Scientist: One arginine stands out on a helix of the target, where the starting model places two binder aspartates and a phenylalanine around it. The target is small ribosomal subunit protein bS16 from unclassified Deltaproteobacteria, possibly just one domain of it, and the binder is a 92-residue minibinder.

The target sequence is MAVHIRFSRVGAKKQPHFRLVAAQHERSRDGRCLEVLGTYNPKLPEKKFTAKKERIEFWLNQGALPTRIVYQLLKRECGISPKRIA

The starting binder is MSKKEEEYLDAKFDEIVEMVLNIAKAMKDEDEEAKFMTKLIEILSESDDDREMLKRLLRVVKEFEKELKKKGKDTRMVKKLIKAIEKALEAL

A model of the two together, with the target as the first chain:
Amino acid sequence: MAVHIRFSRVGAKKQPHFRLVAAQHERSRDGRCLEVLGTYNPKLPEKKFTAKKERIEFWLNQGALPTRIVYQLLKRECGISPKRIA
Amino acid sequence: MSKKEEEYLDAKFDEIVEMVLNIAKAMKDEDEEAKFMTKLIEILSESDDDREMLKRLLRVVKEFEKELKKKGKDTRMVKKLIKAIEKALEAL
Repeated sequence: MAVHIRFSRVGAKKQPHFRLVAAQHERSRDGRCLEVLGTYNPKLPEKKFTAKKERIEFWLNQGALPTRIVYQLLKRECGISPKRIA
Repeated sequence: MSKKEEEYLDAKFDEIVEMVLNIAKAMKDEDEEAKFMTKLIEILSESDDDREMLKRLLRVVKEFEKELKKKGKDTRMVKKLIKAIEKALEAL
């Protein structure tokens, strides 16, 4: 079972925002995740993207695969360069 | 896909994400920014293949360009994003 690091949409339809999660690839998008790794809320005035850098690195070391948007954000916002993409 | 082709595609996605973030940063209306970013993040977070992802992204960005034209707003950044997406599709 592959673990992915991906965004999961949360919040109301008019107020959407995202959690960054470690989740098993075969689970449904609204199913349980293994860990919440951060948030993205475009409505915040500052710090729209937050990330638990140490937990993200843990999951990457365990072989978790980031989706393409997550890969690019980790490089730009956290200075983390994952070796593979989901 | 060869290693060089993967590196080229990765660089194109990096460019596309940067353009998306720059466009969002330039938006003055926080509600418009949130709508735009939400749609783009949803598309870019899907586990579809890269070709379908880029096609969906292109559709959304073109609709946004039309809205900017209706409002008489600057479309230069969005036009650059459209061209970058089209170039990435040609590489696939």

What does the rest of the site look like?

Colleague: That arginine is Arg68. The binder's first helix runs past it and the target's Ile69, Gln72 and Arg76. Its second helix covers target Phe7, Phe18 and Tyr40, with Arg9, Lys43 and Lys48 nearby. All structures and binding effects here are computed, not measured, and may be mistaken.

Scientist: Call the best design so far the template, with every swap made on the binder. What comes of Val17→Gln with Met37→Ile?

Colleague: The modelled interface deteriorates, and the binder has no reliable placement. In the template, Val17 rests against target Ile69 and Gln72, while Met37 only grazes Tyr40 and Pro42. A polar glutamine may suit Ile69 poorly, but either swap could be responsible.

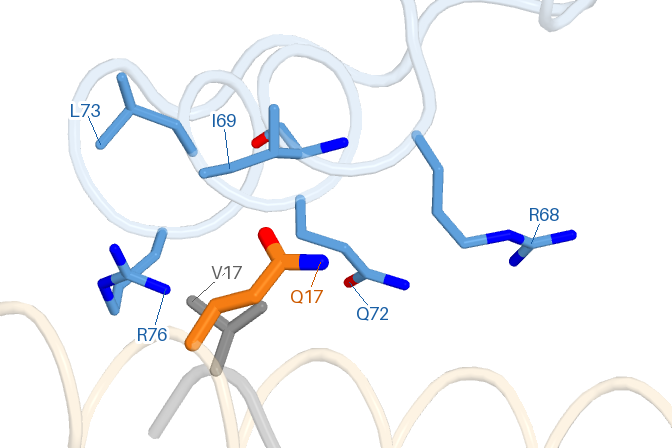
Val17→Gln near target Ile69 and Gln72, with the old side chain gray, the new one orange and target residues blue. Each close-up shows one of several predicted models, with close polar atoms joined by dashes; the discussion ignores those that don't recur across predictions.

Scientist: How about Phe13→Glu, Val17→Trp and Ser45→Trp?

Colleague: Predicted binding is far weaker, with no trustworthy pose. Phe13 normally lies against target Arg68, and Ser45, on the second helix, skims Phe7, Thr67 and Ile69. Two tryptophans in place of small residues may crowd the interface, though that is an inference.

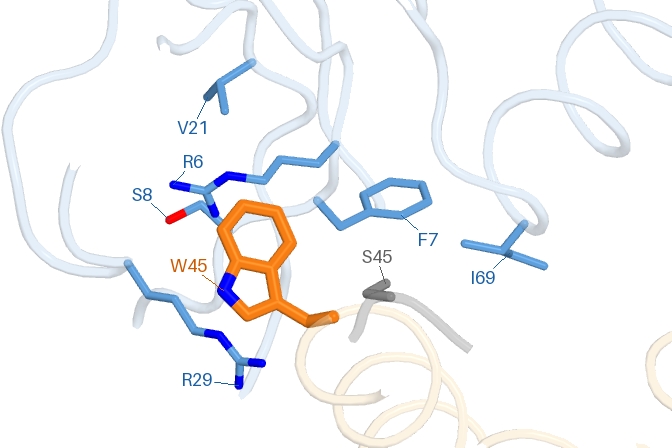
Ser45→Trp, laid onto the template's pose, near target Arg6, Phe7 and Ile69.

Scientist: And Leu21→Tyr with Glu33→Lys?

Colleague: The prediction hardly moves. Tyrosine keeps the leucine's contact with target Arg76 and adds Leu73. Lys33 gives up the salt bridge to target Lys48, and binder Asp10 loses its bridge to Arg68. Either the changes offset each other or those bridges contribute little.

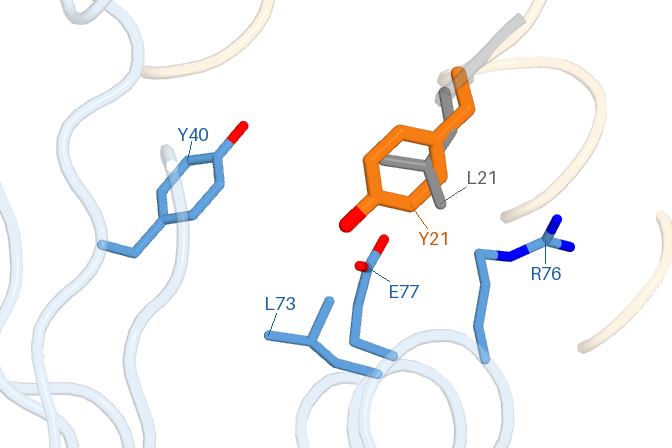
Leu21→Tyr beside target Leu73 and Arg76.

Scientist: What does Ala34→Ser do, on the second helix?

Colleague: It leaves predicted binding about level. Alanine touches target Pro42 and Lys43, whereas serine finds no lasting partner. The binder shifts, gaining contacts such as Leu21 against target Tyr40 and losing others, including the bridge from Glu42 to target Arg9.

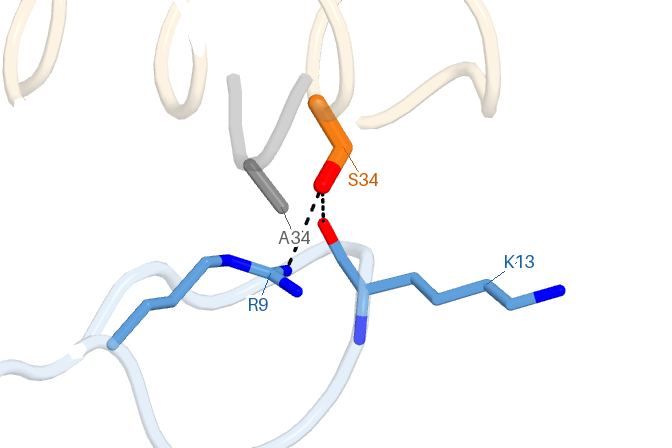
Ala34→Ser, with the old binder laid onto the new pose and target Arg9 and Lys13 drawn.

Scientist: And Ala34→Leu?

Colleague: There is no real predicted change. Leucine meets target Pro16 instead of Pro42 and Lys43, and binder Thr38 picks up Arg9. The extra hydrophobic bulk seems only to trade one loop contact for another.

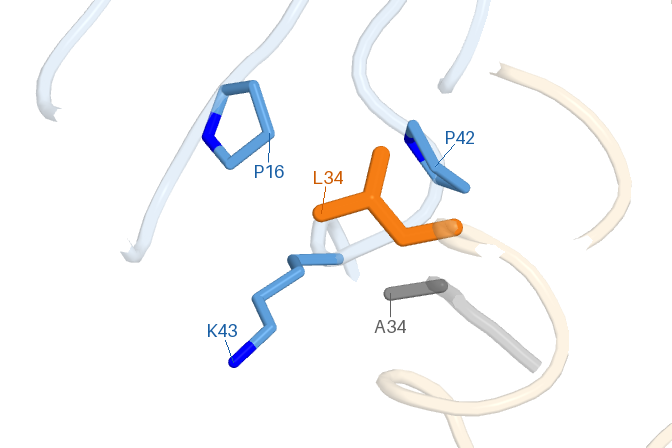
Ala34→Leu among target Pro16, Pro42 and Lys43.

Scientist: What about Thr38→Ser with Asp50→Gln?

Colleague: The modelled interface holds steady. Serine still lies against target Phe18 without threonine's methyl group. On the third helix, neutral Gln50 only brushes Arg68, where aspartate makes a salt bridge. New contacts between the second helix and target Pro16, Pro42 and Lys43 may compensate.

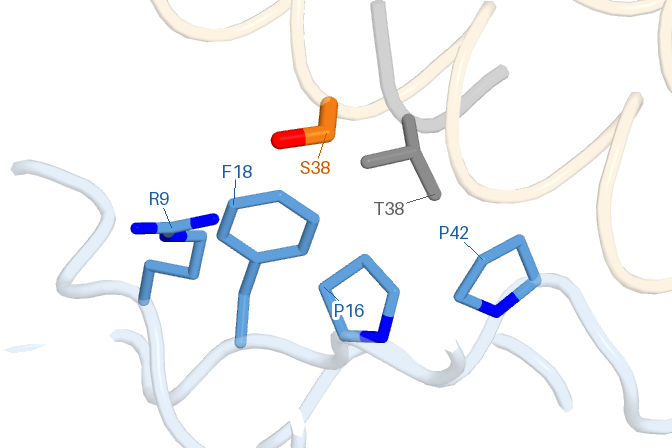
Thr38→Ser near target Arg9 and Phe18.

Scientist: Suppose we take Asp14→Pro and Glu33→Asp.

Colleague: That brings a predicted loss and an uncertain pose. In the template, Asp14 just reaches target Gln72 and Glu33 pairs with Lys48. Proline lacks the backbone NH that a helix needs, so it may distort the first helix. It is the likelier cause, since even lysine is tolerated at 33, but neither swap appears alone.

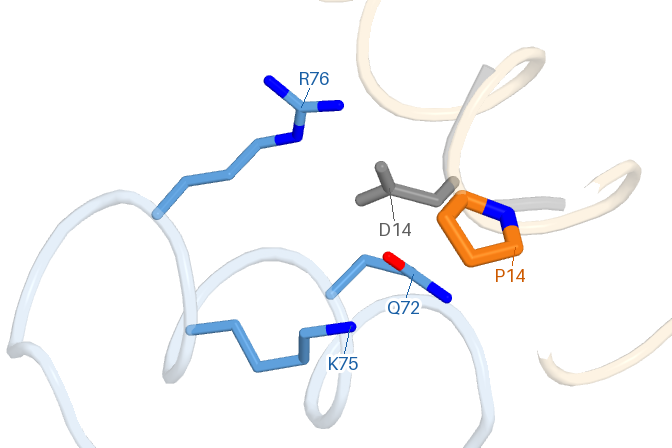
Asp14→Pro, laid onto the template's pose, near target Gln72, Lys75 and Arg76.

Scientist: How do Phe13→Trp, Glu18→Asp and Ala34→Arg fare?

Colleague: Predicted binding is much the same. Each newcomer inherits the old role: Trp13 against target Arg68, Asp18 bridging to Arg76, and Arg34 against Pro42 and Lys43. Position 34 looks permissive about both size and charge.

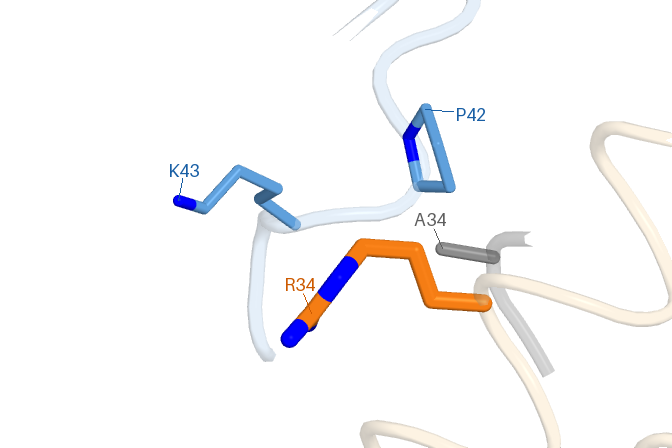
Ala34→Arg beside target Pro42 and Lys43.

Scientist: What of Glu18→Phe, Leu21→Val and Glu46→Ile?

Colleague: They produce neither a predicted gain nor a loss. Phe18 replaces the salt bridge to target Arg76 with packing, while the shorter Val21 no longer reaches that arginine. Position 46 stays on the fringe by target Arg29. Binder Asp10 exchanges its Arg68 bridge for a backbone hydrogen bond with Gln72.

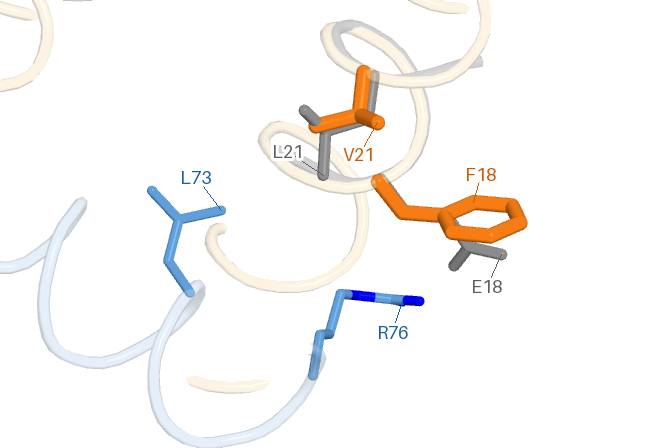
Leu21→Val and Glu18→Phe near target Leu73 and Arg76.

Scientist: And Glu18→Asp with Glu46→Lys?

Colleague: The modelled interface is essentially unchanged. Asp18 keeps the bridge to target Arg76 and also nestles against it. Lys46 has no stable contact, but the glutamate has little to lose, which may explain why reversing its charge is tolerated.

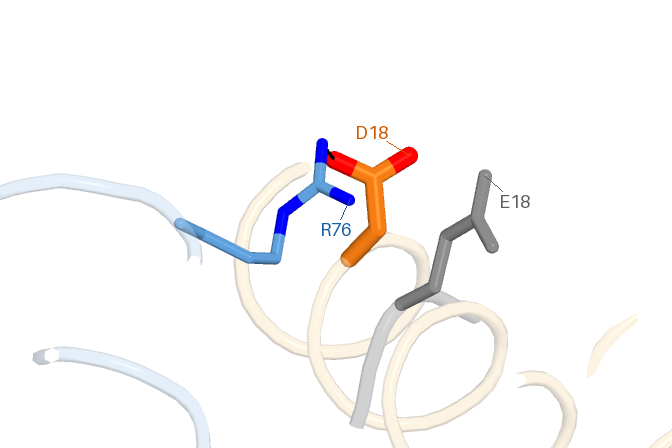
Glu18→Asp beside target Arg76.

Scientist: What happens with Asp14→Asn and Glu18→Asn?

Colleague: The modelled interface improves, and this design becomes the template. Asn14 hydrogen-bonds to target Gln72, which the aspartate only grazes. Asn18 gives up the salt bridge but hydrogen-bonds to both Gln72 and Arg76, and packs against Gln72. An amide can donate as well as accept hydrogen bonds, which plausibly suits a glutamine partner. The credit belongs to the pair.

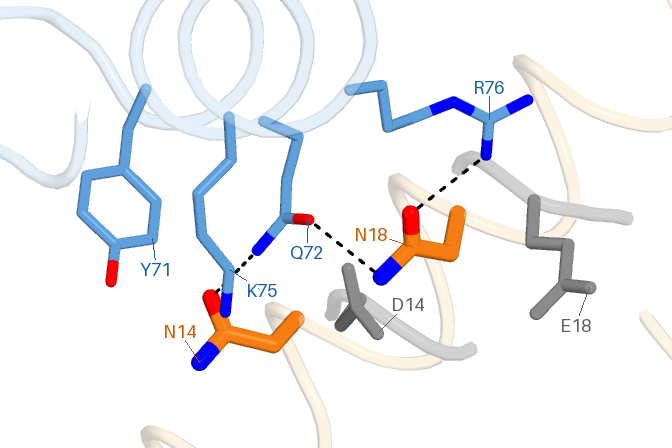
Asp14→Asn and Glu18→Asn facing target Gln72 and Arg76.

Scientist: With both asparagines in place, what about Asn22→Asp and Ser47→Ala?

Colleague: Predicted binding stays where it is. At 22, on the first helix, a hydrogen bond to target Arg76 becomes a salt bridge, to no apparent benefit. Loop position 47 has no settled target contact either way.

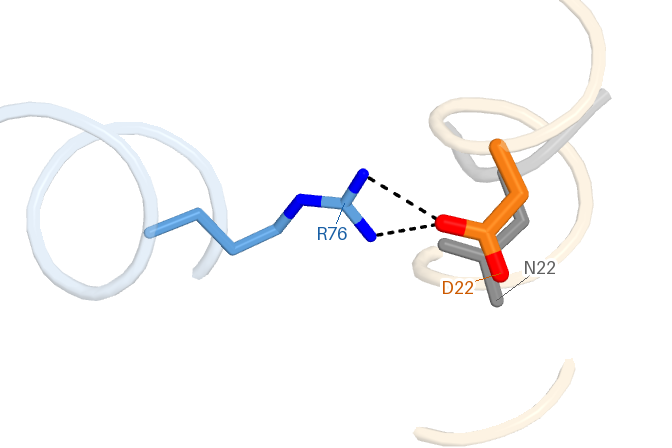
Asn22→Asp beside target Arg76.

Scientist: And Phe13→Asn with Leu44→Ile?

Colleague: Here predicted binding is weaker. Asn13 still touches target Arg68, and Ile44, on the second helix, still touches Ile69, but binder Asn14 loses its bond to Gln72. A smaller residue at 13 or different branching at 44 might alter the fit enough to break it.

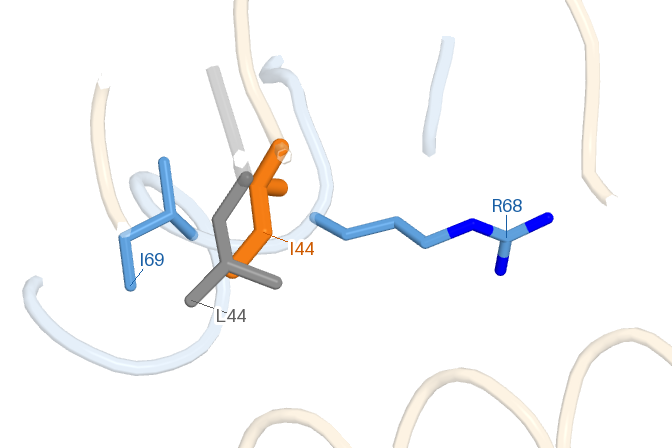
Leu44→Ile near target Arg68 and Ile69.

Scientist: What does Leu21→Ile do by itself?

Colleague: The swap gives a predicted loss. In this template, leucine spans target Ile69, Gln72, Leu73 and Arg76, whereas isoleucine keeps only the last two. Both binder asparagines, 14 and 18, lose their bonds to Gln72, although Met37 gains Tyr40. Leucine's shape may support that network, which would explain why tyrosine and valine are tolerated in the designs without it.

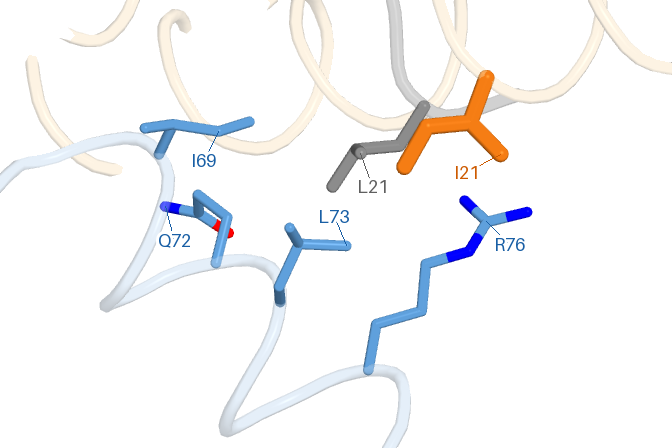
Leu21→Ile among target Ile69, Gln72, Leu73 and Arg76.

Scientist: And Val17→Leu?

Colleague: The modelled interface deteriorates. Valine sits against target Arg68, Ile69 and Gln72, while leucine contacts Ile69 and Leu73, and the binder moves. Binder Asp10 gains a bond to Gln72, but Asn14 and Asn18 lose theirs. I infer that there is little spare room here, which also fits the designs with glutamine and tryptophan.

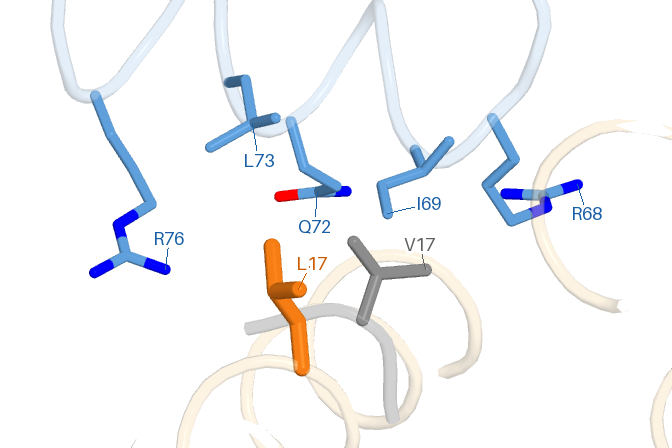
Val17→Leu near target Ile69, Gln72 and Leu73.

Scientist: What comes of Phe13→Arg?

Colleague: It yields a large predicted gain, and Arg13 joins the template. Like phenylalanine, it lies against target Arg68, though now two positive charges are close together. Binder Asn14 gains a hydrogen bond to Arg68 and Ala24 a backbone bond with target Lys48, while Asp50 loses its Arg68 bridge. Arginines can stack their flat ends, but these contacts don't fully explain so large an effect.

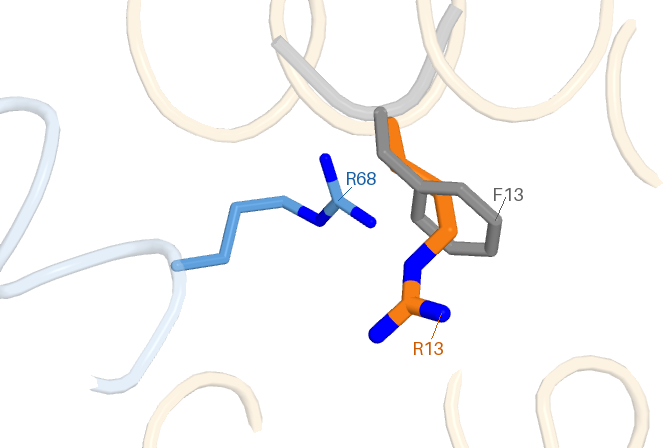
Phe13→Arg beside target Arg68.

Scientist: How about Asn18→His with Leu21→His?

Colleague: Predicted binding is far weaker, and no dependable pose emerges. The swaps remove both the asparagine that bonds to target Gln72 and Arg76 and the leucine packed beside it. Rigid, polar rings may reproduce neither role, though their separate effects are unknown.

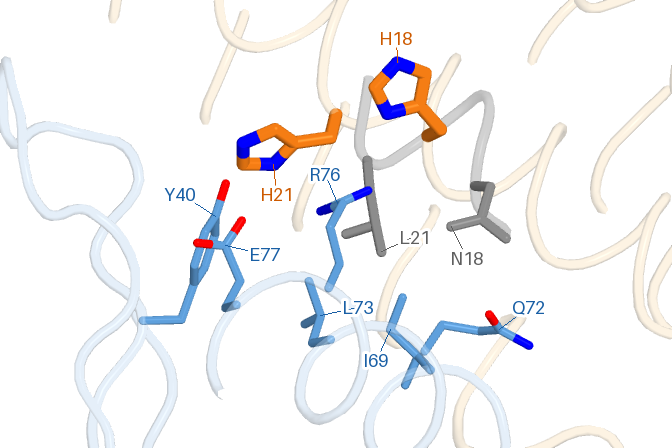
Leu21→His and Asn18→His near target Ile69, Gln72 and Arg76.

Scientist: What about Ser45→Glu, Asp48→Ala and Arg56→Glu?

Colleague: The modelled interface improves, so all three enter the template. Where serine only skims the surface, Glu45 forms a salt bridge with target Arg6 and hydrogen-bonds to Thr67 and the backbone of Phe7. It also packs against those three and Ile69. Positions 48 and 56 have no regular target contact before or after, so Glu45 is the likely contributor, though it isn't isolated. Elsewhere, binder Lys25 pairs with target Glu77, while Arg13 stops packing against Arg68 and Val17 leaves Ile69 and Gln72.

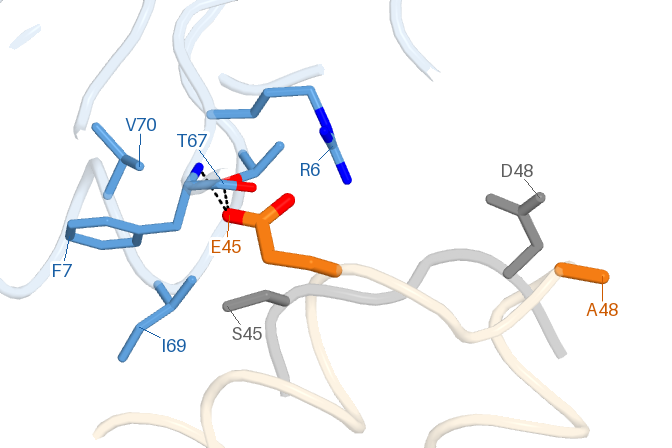
Ser45→Glu and Asp48→Ala, with target Arg6, Phe7, Thr67 and Ile69.

Scientist: And Glu42→Gln, Glu45→Arg and Asp50→Tyr?

Colleague: The predicted loss is large, and the binder's position becomes unclear. In the template, these three acids bridge to target Arg9, Arg6 and Arg68, respectively, the last bridge having returned. Removing all three and putting a positive charge near Arg6 probably spoils the charge match, but no single swap can be blamed.

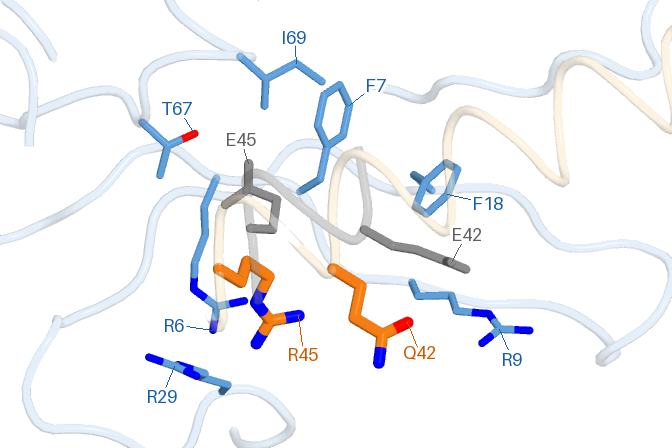
Glu45→Arg and Glu42→Gln near target Arg6, Phe7 and Arg9.

Scientist: Which design comes out best overall?

Colleague: The one carrying Phe13→Arg, Asp14→Asn, Glu18→Asn, Ser45→Glu, Asp48→Ala and Arg56→Glu. Its predicted binding is far stronger than the starting binder's, and its interface is modelled with confidence.

Its sequence is MSKKEEEYLDAKRNEIVNMVLNIAKAMKDEDEEAKFMTKLIEILEESADDREMLKELLRVVKEFEKELKKKGKDTRMVKKLIKAIEKALEAL

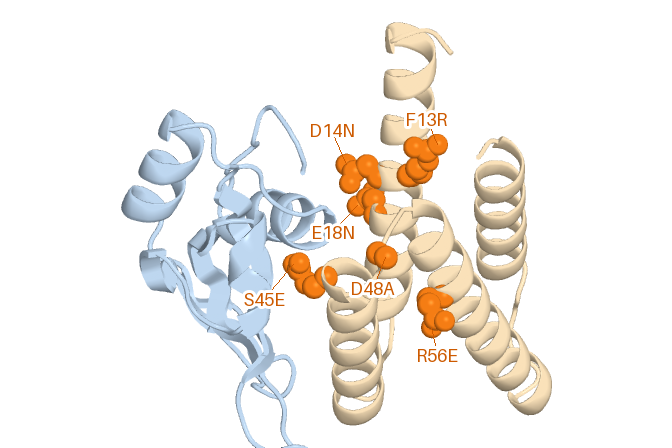
The whole final complex, with the target pale blue, the binder pale orange and side chains that differ from the start as orange spheres.

Scientist: So what does this target want from a binder?

Colleague: On the first helix, the predictions favor arginine at 13 near target Arg68, a compact valine at 17, and leucine at 21 against Ile69, Gln72 and Arg76. They favor asparagines at 14 and 18 as a pair, although only Asn18 keeps clear contacts in the final model, with Gln72 and Arg76.

On the second helix, binder Met37, Thr38, Ile41 and Leu44 cover target Phe7, Phe18, Tyr40 and Ile69, though their individual importance is untested. Acids face the target's arginines: Glu45 at Arg6, Glu42 at Arg9 and, from the other helices, Asp10 and Asp50 at Arg68. Not every salt bridge matters, and binder positions 33, 34 and 46 look flexible.

The predictions argue against larger residues at 17, isoleucine at 21, histidines at 18 and 21 together, and probably proline within the first helix. They also disfavor replacing the acids at 42, 45 and 50 all at once.